# Tuning a nanobody against a DUF2147 protein

The target is a DUF2147 domain-containing protein from Candidatus Opimibacter skivensis.

Target sequence: MKTLLSTLIFFLMGLTSIYPQDYSLVGTWQGTKDGETGKFIFDKKGYAIMDQGGEKIGGKKYIAQGMTLKVIYDVNPTTDPKTIDFIIKKVDDDTEITRMVGIYKFVNEKTLILNLNTLDKVRPRKFDPHGEDQIVLSKIR

Starting nanobody, numbered sequentially along the chain: QVQLVETGGGLVQPGGSLRLSCTASGFISNVLQKTWYRQAPGKQRELVAVIMTFLGGSNYTDSVRGRFTISRDNTKNMVYLQMNSLKPEDTAVYYCNVFLSDSWGQGTQVTVSS

Predicted complex (target, then binder):
């Protein structure tokens, strides 16, 4: 009696987990555009790294223009489209220097589309396969 | 400290073309993007075009989209702005910059006039 009831409760909780779930951004994502290959690396702690040919920008600590900086990513997966910000901050006092605002979607667990506004801080409203800001990424780790 | 030198400006007729060049020197590693701005007399400096340092992404303000092309040569720390189909409203001093720099070069004058 108790074992069957416990199994039924666990099965019902398991049913709620079979709904489509957001895939994780955490990992290493690779894209190619105009013959150049680059990577976005998102870690569990909320840091983002952009890596091209072993030259890394961002993460927990990087030095640019005499400043010690960090790049965090901040997402809202509950909006449509889902939003992502890349936020550049000073490490020593957490002052926000700037951010790039964007949207993202998963095509599947291993394919990610980012659309980032690199011109100003106006968030993109929809994906445009022919847009200059759209990047298609494949998960490699 | 970054030093920026813009060249390639001049006087052209409407419909003409110019190619601007930007040489950046000093410590410019680990920047996310490089930019072109312009400033017409009596107006604020406005963003014209941006290019990312990786994956080659570029973007443009609406008034120049389809007419101007930003590009870079990473091996020479050069940034370019190809300007086609020039209009009188493109008349301005053009400046390049790199991400996080608050230093400016002298700019290069572009004048579009009959």
């Amino acid at each position: 009696m108790k074992t069957l009831l416990s199994t039924l409760i666990f099965f019902l909780m398991g049913l709620t987990s079979i709904y489509p779930q957001d895939y994780s951004l955490v990992g290493t994502w690779q894209g190619t555009k105009d013959g150049e290959t680059g990577k976005f690396i998102f870690d569990k702690k909320g840091y983002a790294i952009m890596d091209q040919g072993g030259e890394k920008i961002g993460g927990k600590k990087y030095i640019a223009q005499g400043m010690t900086l960090k790049v965090i990513y901040d997402v809202n997966p509950t909006t449509d489209p889902k939003t992502i910000d890349f936020i550049i901050k000073k490490v020593d006092d957490d002052t926000e220097i700037t951010r790039m605002v964007g949207i993202y979607k998963f095509v599947n667990e291993k394919t990610l589309i980012l659309n980032l506004n690199t011109l100003d801080k106006v968030r993109p409203r929809k994906f445009d396969p022919h847009g200059e800001d759209q990047i298609v990424l494949s998960k490699i780790r | 400290q970054v030093q920026l030198v813009e060249t390639g400006g001049g006087l052209v007729q409407p419909g003409g073309s110019l190619r601007l060049s930007c040489t950046a020197s000093g410590f410019i590693s680990n920047v996310l993007q490089k930019t072109w701005y312009r400033q017409a007399p009596g107006k604020q400096r406005e963003l014209v075009a941006v290019i990312m340092t990786f994956l080659g992404g570029s973007n443009y303000t609406d008034s120049v989209r389809g007419r101007f092309t930003i590009s870079r040569d990473n091996t020479k720390n050069m940034v370019y702005l190809q300007m086609n189909s020039l209009k009188p409203e493109d008349t301005a001093v053009y400046y390049c910059n790199v991400f996080l720099s608050d230093s400016w070069g002298q700019g290069t004058q572009v004048t579009v006039s009959s």

Nothing here rests on binding measurements: every structure and every effect is a prediction.

1. The first step combines S29A, N30L and V31I in the binder's CDR1. S29 has no stable contact, N30 rests against the target's Y62, and V31 grazes the target's I57 and Q65. The substitutions are predicted to reduce affinity sharply, so the starting design remains the parent sequence. The variant has no reliable binding pose. The loop may lack room for larger, greasier side chains, though no single substitution can be blamed.

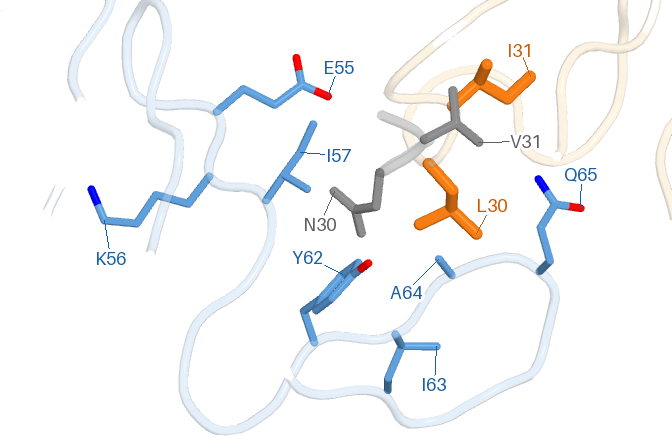
N30L and V31I on the earlier design's pose near target I57, Y62 and Q65, with old side chains gray, new ones orange and target residues blue. These views use one predicted model apiece and draw its polar contacts as dashes; some don't hold up in repeat predictions, and the text doesn't count them.

2. S58R replaces a CDR2 serine that brushes the target's E132 and D133. The change leaves predicted affinity about the same and is not kept. The arginine forms a salt bridge with the target's D34, but the cost of desolvating the charges and fixing a flexible side chain may cancel the gain.

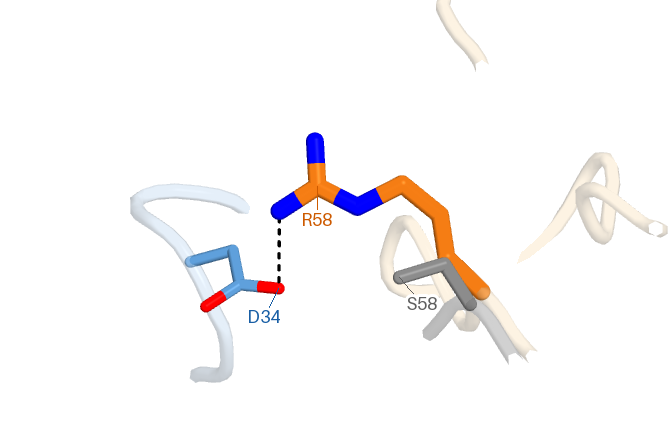
S58R beside the target's D34.

3. Next come L32T in CDR1, with V98F and L100K in CDR3. The binder's L32 sits against target M50, I57 and M100, its V98 skims target Q65, and its L100 lies on target Q65 and M67. Put simply, this binder is expected to stick far less tightly, and it is dropped. No dependable pose emerges. Trading two interface leucines for polar residues plausibly weakens hydrophobic contact, and the bulky phenylalanine may add to the trouble.

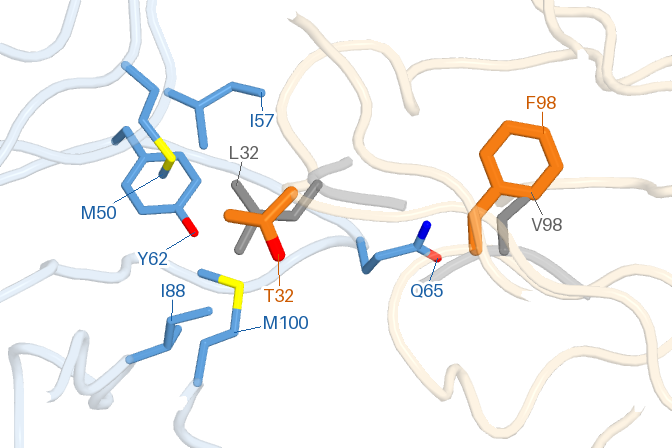
L32T and V98F with target residues including M50, I57, Q65 and M100.

4. N30G removes the CDR1 side chain that leans on the target's Y62. The predicted binding verdict is an improvement, and G30 enters the parent sequence. The glycine only lightly touches target I57, Y62, I63 and A64, so added contact does not explain the gain. Glycine may let the loop adopt a backbone shape that suits this surface.

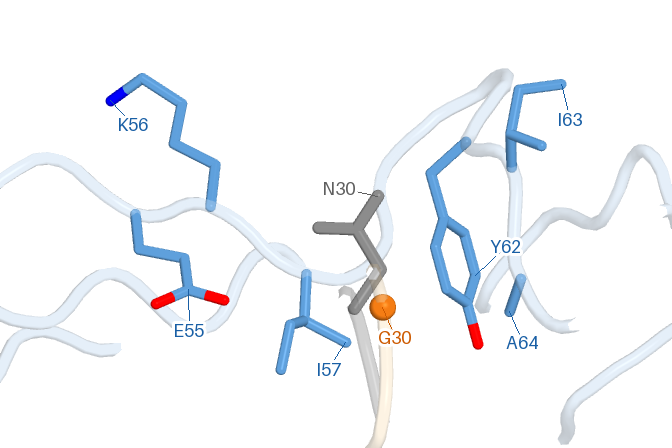
N30G near the target's I57, Y62, I63 and A64.

5. This step pairs S29Y in CDR1 with F54Q and S58M in CDR2. The binder's S29 grazes target residues 63 to 65, and its S58 grazes target E132 and D133. Its F54 nestles among target G38, K39, F40, M50, D51 and Q52. The computed result is a regression, so the parent stays. The binder docks differently: Y29 hydrogen-bonds to target E55, Q54 moves over to target L116, N117 and D133, and M58 finds no lasting partner. Losing the aromatic ring may have released the original pose, though F54Q is not tested alone.

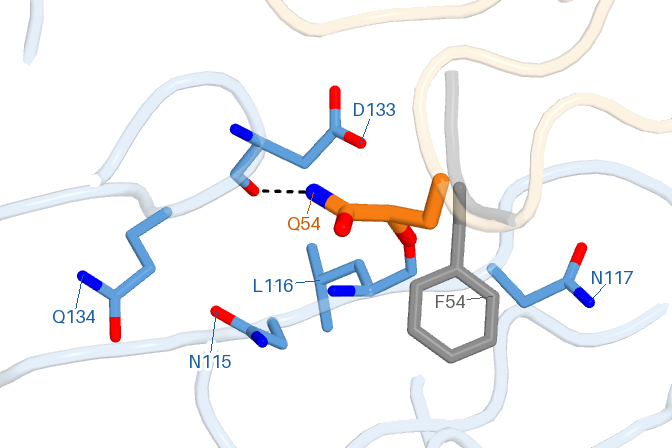
F54Q near target L116, N117 and D133, with the old binder laid onto the new pose.

6. L100G strips away the CDR3 leucine that contacts the target's Q65 and M67. The substitution reduces predicted affinity and is set aside. G100 makes no consistent contact, although the binder's V31 now settles against target Q65. That probably does not repay the lost hydrophobic surface in this parent.

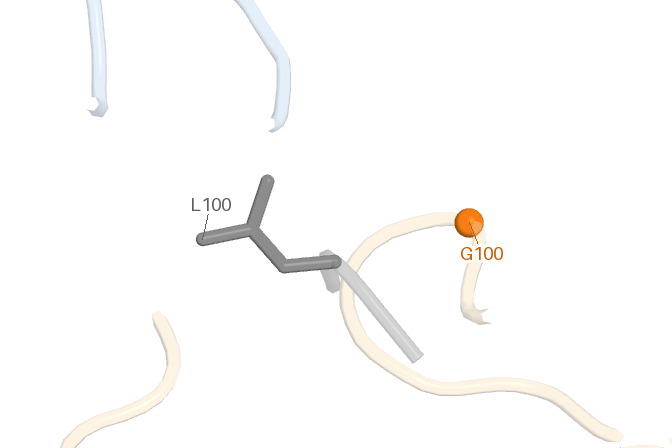
L100G, with the old binder laid onto the new pose and no target residue close enough to draw.

7. Here the substitutions are S29G, L32S and L55F. The binder's S29 lightly meets target residues 63 to 65, and its L32 lies against target M50 and I57. In CDR2, L55 contacts target G31, T32, T37, G38, F40 and I135, while its backbone hydrogen-bonds to target Q52. The changes greatly decrease predicted affinity, and none is retained. The variant cannot be placed reliably on the target. As in step 3, a small polar residue at binder position 32 is a suspect, but phenylalanine could also crowd the site around position 55.

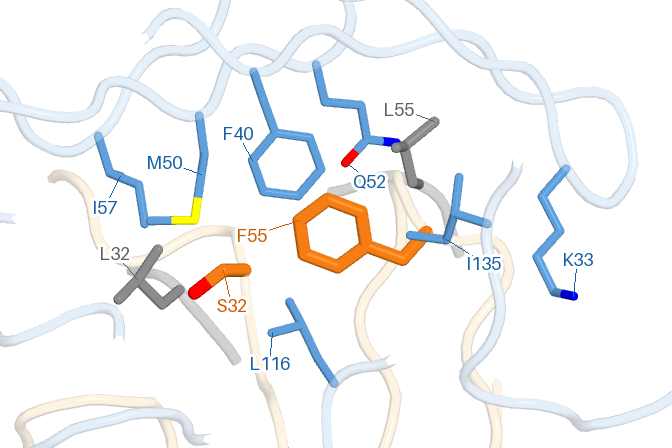
L55F and L32S among target residues including K33, F40, M50, Q52 and I57.

8. G30Y, V50Y and S101Q touch all three CDRs. The binder's G30 skims target I57 and residues 62 to 64, its V50 rests on target T118 and L119, and its S101 brushes target Q65. This binder is modelled as sticking much less tightly, and the parent is unchanged. Again there is no trustworthy pose. Either tyrosine could be too large for a site that held a small residue.

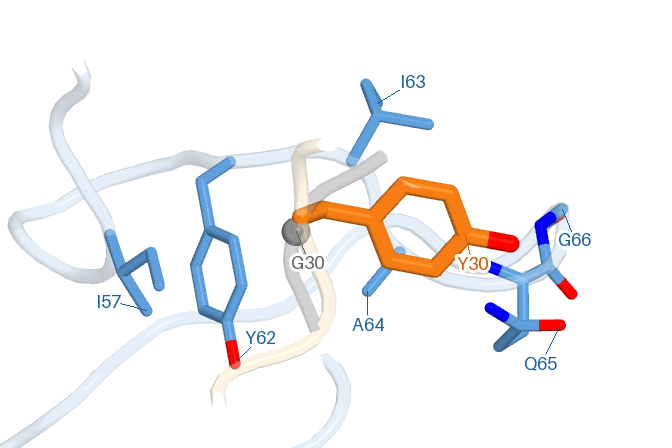
G30Y on the earlier design's pose, near target I57, Y62, I63 and A64.

9. The next set is S29R, G57H and L100G. The binder's S29 grazes target residues 63 to 65, its G57 in CDR2 has no regular partner, and its L100 contacts target Q65 and M67. The predicted verdict is much improved binding, and all three join the parent sequence. H57 hydrogen-bonds to the backbone of target L116 and lies against target D133 and I135, while R29 and G100 make only glancing contact. Nearby, the binder's M52 gains target M50 and its T53 gains target Q52 and I57, though F54 and L55 shed some contacts. Since L100G hurt on its own, the histidine is the likeliest source of the gain.

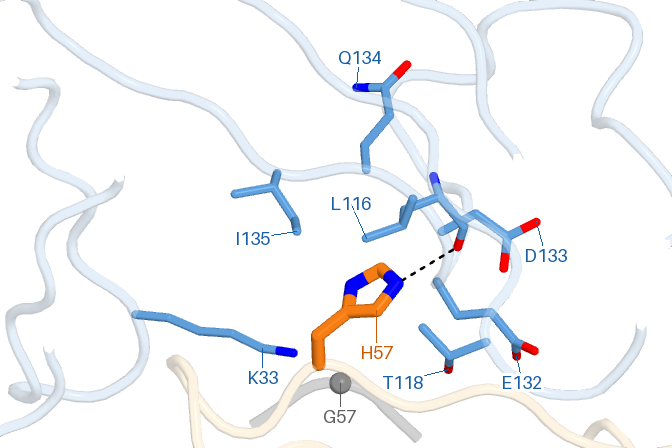
G57H near the target's L116, D133 and I135.

10. H57G takes away the histidine that engages target L116, D133 and I135, leaving R29 and G100 in place. The prediction is a large regression from the parent, so H57 stays. The glycine merely brushes target E132, and the binder's L32, M52 and T53 lose contacts too. This isolates the histidine's contribution: its ring probably both fills the site and steadies the loop with a hydrogen bond.

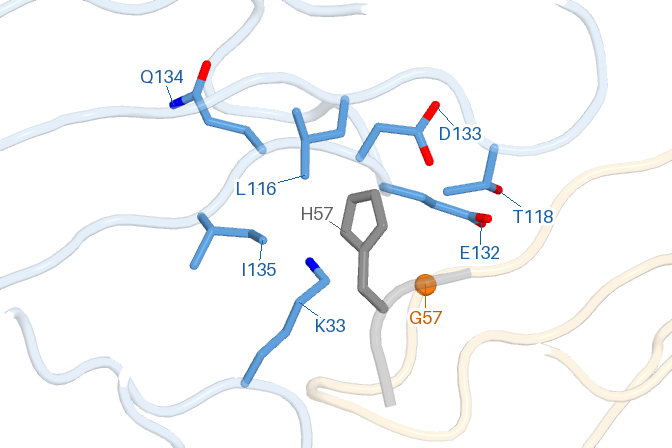
H57G with target residues including L116, E132, D133 and I135.

11. L32M, L55Y and H57L arrive together. The binder's L32 contacts target M50, I57 and M100. Its L55 lies along target G31, T32, K33, E36 and T37, and its H57 bonds to the target's L116 backbone. The substitutions strongly reduce predicted affinity and are discarded. M32 trades target I57 for I88, and Y55 adds hydrogen bonds to the backbone of target G31 and G38. L57 still reaches target D133 and I135, but its side chain cannot hydrogen-bond. That loss may outweigh the tyrosine's new bonds, although the three effects cannot be separated.

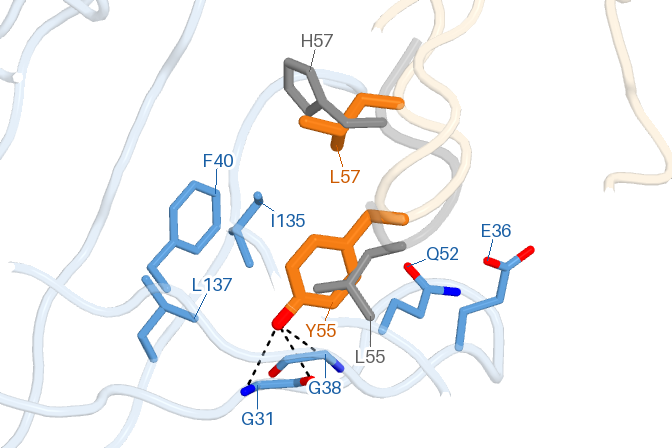
L55Y and H57L with target residues including G31, G38, Q52 and I135.

12. N59H alters a CDR2 asparagine that hydrogen-bonds to target T118 and D133 and touches target N117 and L119. The change decreases predicted affinity, so N59 is kept. H59 bonds to the target's L116 backbone, while the binder's H57 loses its own bond there. The larger ring seems to take its neighbor's partner while giving up the bonds that the compact amide made.

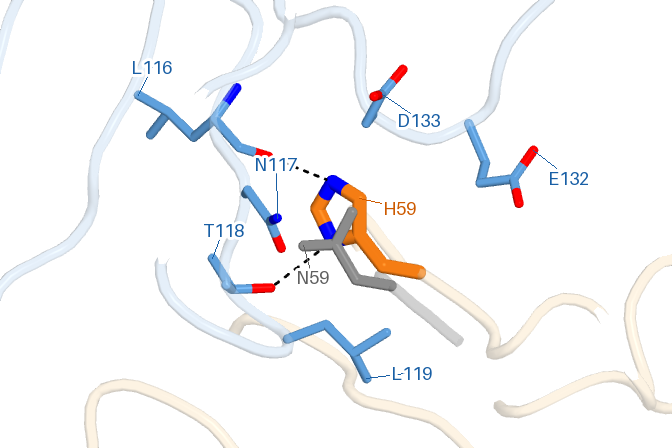
N59H near the target's L116, T118, L119 and D133.

13. This step makes V31I and Q33L in CDR1 and F99L in CDR3. The binder's V31 grazes target E55, I57 and Q65, its Q33 grazes target T118, and its F99 rests on target I97 and T98. The binder is now expected to stick more tightly, and the trio passes into the parent sequence. L33 fits against target M100 and T118, I31 remains peripheral, and L99 keeps only target T98. The binder's V2 also gains target Q65, and its F27 gains target I63 and A64. A leucine beside the target's methionine is an appealing explanation, but the credit belongs to the group.

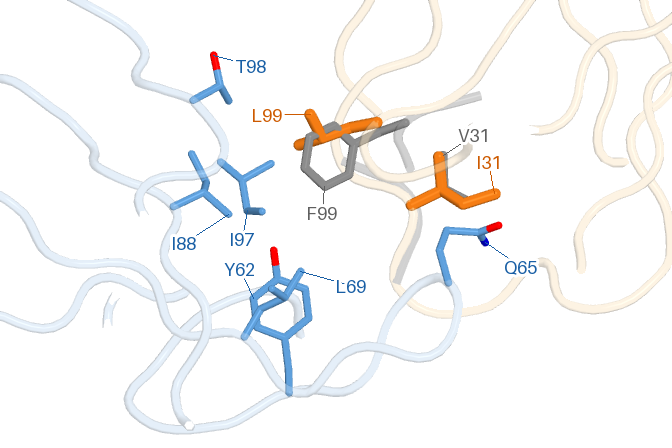
F99L and V31I with target residues including Q65, I97 and T98.

14. Now come R29H, L55I and V98I. The binder's R29 lies against target E55, its L55 against target G31, K33, E36 and T37, and its V98 just reaches target Q65. The predicted verdict is worse binding, and the parent holds. H29 only brushes target E55. I55 keeps the backbone bond to target Q52 but shifts its side-chain contact to target I135. I98 gains target Q65 as the binder's V2 loses it. Both the weaker positive charge at position 29 and the different branching at 55 could contribute.

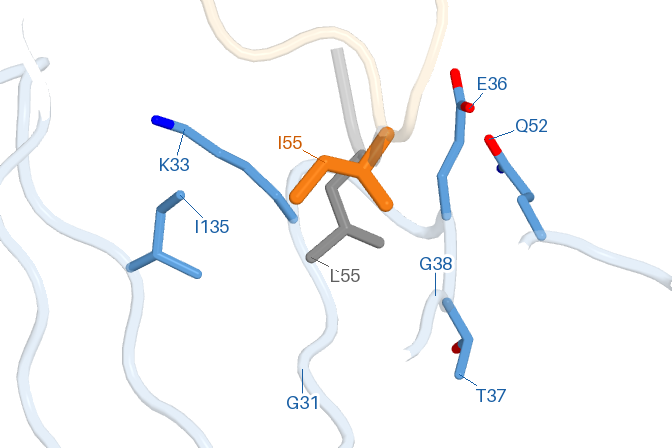
L55I near target G31, K33, E36, T37, Q52 and I135.

15. V50L, L99Y and S101N follow. The binder's V50 sits on target T118 and L119, its L99 on target T98, and its S101 skims target Q65. The computed outcome falls far below the parent and is not carried forward. L50 and N101 keep the same partners, and Y99 adds hydrogen bonds to target Q65 and T98. However, the binder's V2 and F27 lose interactions with target Q65, and its M52 loses target M100. The larger side chains may displace contacts worth more than those they add.

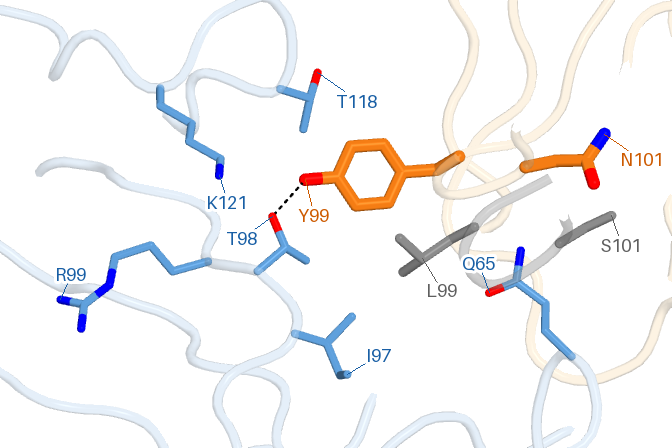
L99Y and S101N near the target's Q65, I97 and T98.

16. H57G returns in the current parent, where the histidine bonds to the target's L116 backbone and contacts target D133 and I135. The substitution sharply reduces predicted affinity, and H57 again stays. G57 has no persistent contact, and over in CDR1, F27 loses its hold on target residues 63 to 65. The histidine appears to help seat the whole binder.

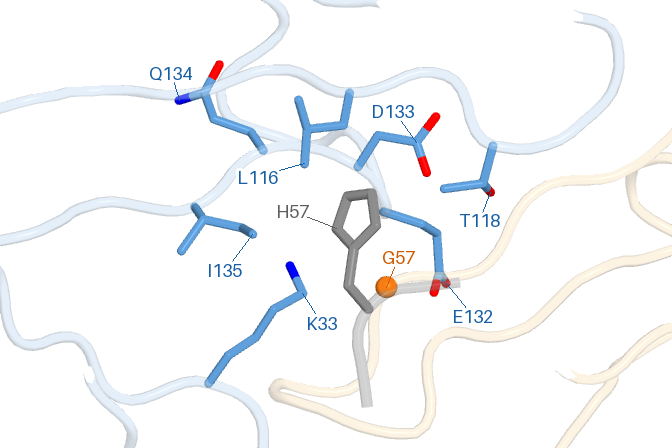
H57G with target residues including K33, L116, D133 and I135.

17. This step combines L32Y, L55E and S101N. The binder's L32 is surrounded by target M50, I57, I88 and M100. Its L55 contacts target G31, K33, E36 and T37, and its S101 brushes target Q65. The changes greatly decrease predicted affinity and are rejected. No credible pose is found. Tyrosine may overfill the hydrophobic site, and glutamate would bring a negative charge close to the target's E36.

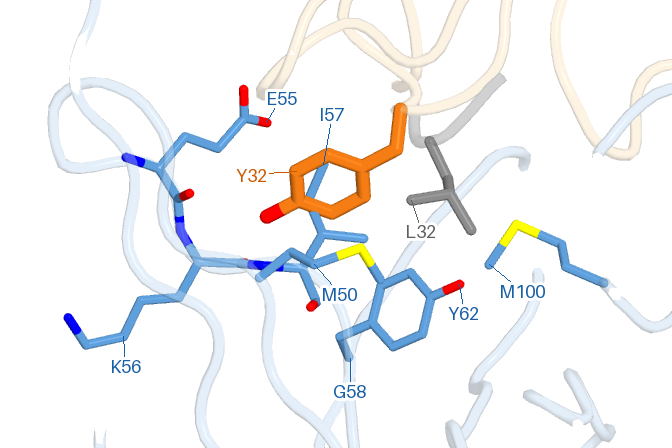
L32Y on the earlier design's pose, near target M50, I57, Y62 and M100.

18. G56Y adds a large side chain to a CDR2 glycine that lightly touches target K33. The binder is predicted to stick less tightly, so G56 remains. Y56 lies against target D34 and E36 and forms a backbone hydrogen bond with the latter. Meanwhile, the binder's G30 loses its bond to target E55, its L32 loses target I88, and its M52 loses target M100. The ring may shift the binder away from the hydrophobic patch.

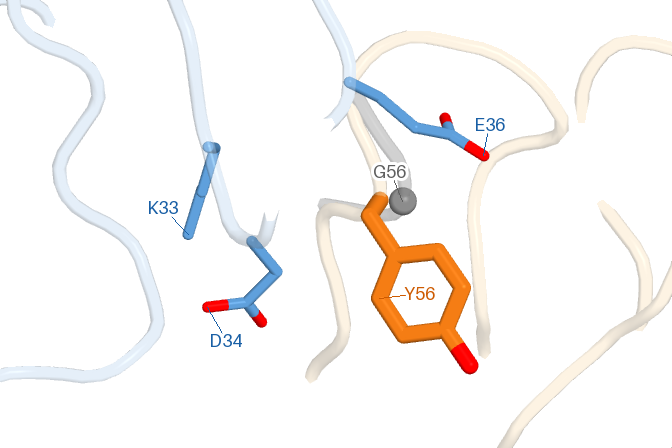
G56Y beside the target's K33, D34 and E36.

The best design is the parent sequence from step 13, which carries S29R, N30G, V31I, Q33L, G57H, F99L and L100G. It has a confidently modelled interface and is predicted to bind far better than the starting nanobody.

Final sequence: QVQLVETGGGLVQPGGSLRLSCTASGFIRGILLKTWYRQAPGKQRELVAVIMTFLGHSNYTDSVRGRFTISRDNTKNMVYLQMNSLKPEDTAVYYCNVLGSDSWGQGTQVTVSS

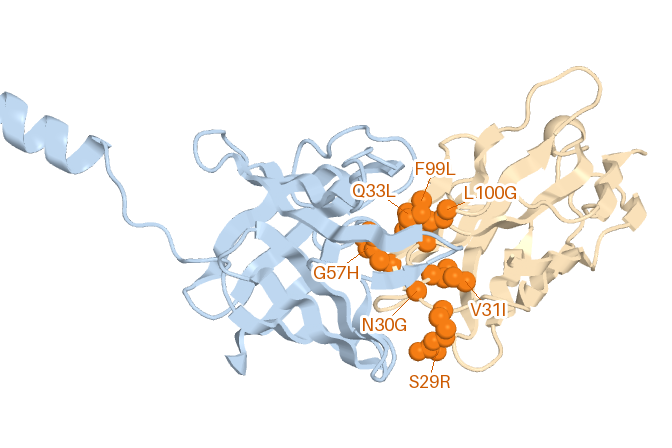
The whole final complex, with the target pale blue, the binder pale orange and side chains that differ from the start as orange spheres.

What does this target want from a binder? The predictions favor nonpolar side chains over its M50, I57, I88 and M100, supplied by the binder's L32, L33, M52 and T53. Alongside them, the binder's F54 covers target F40 and M50, its L55 lies by target G31 and T37, and its V50 meets target T118 and L119. Every variant that replaces L32, V50, F54 or L55 fares worse, though always with other substitutions present.

The clearest predicted preferences are for histidine at binder position 57 and asparagine at 59, which hydrogen-bond around target L116, T118 and D133. Glycine is favored at binder positions 30 and 56. At the edges, the binder's F27 holds target residues 63 to 65, and its framework R65 and R72 form salt bridges with target E132 and E36, though none of these three is varied.

The predictions argue against small polar residues on the hydrophobic patch, bulk at those two glycines, and new contacts that come at the expense of established ones. An extra salt bridge or hydrogen bond is not enough by itself to raise predicted affinity.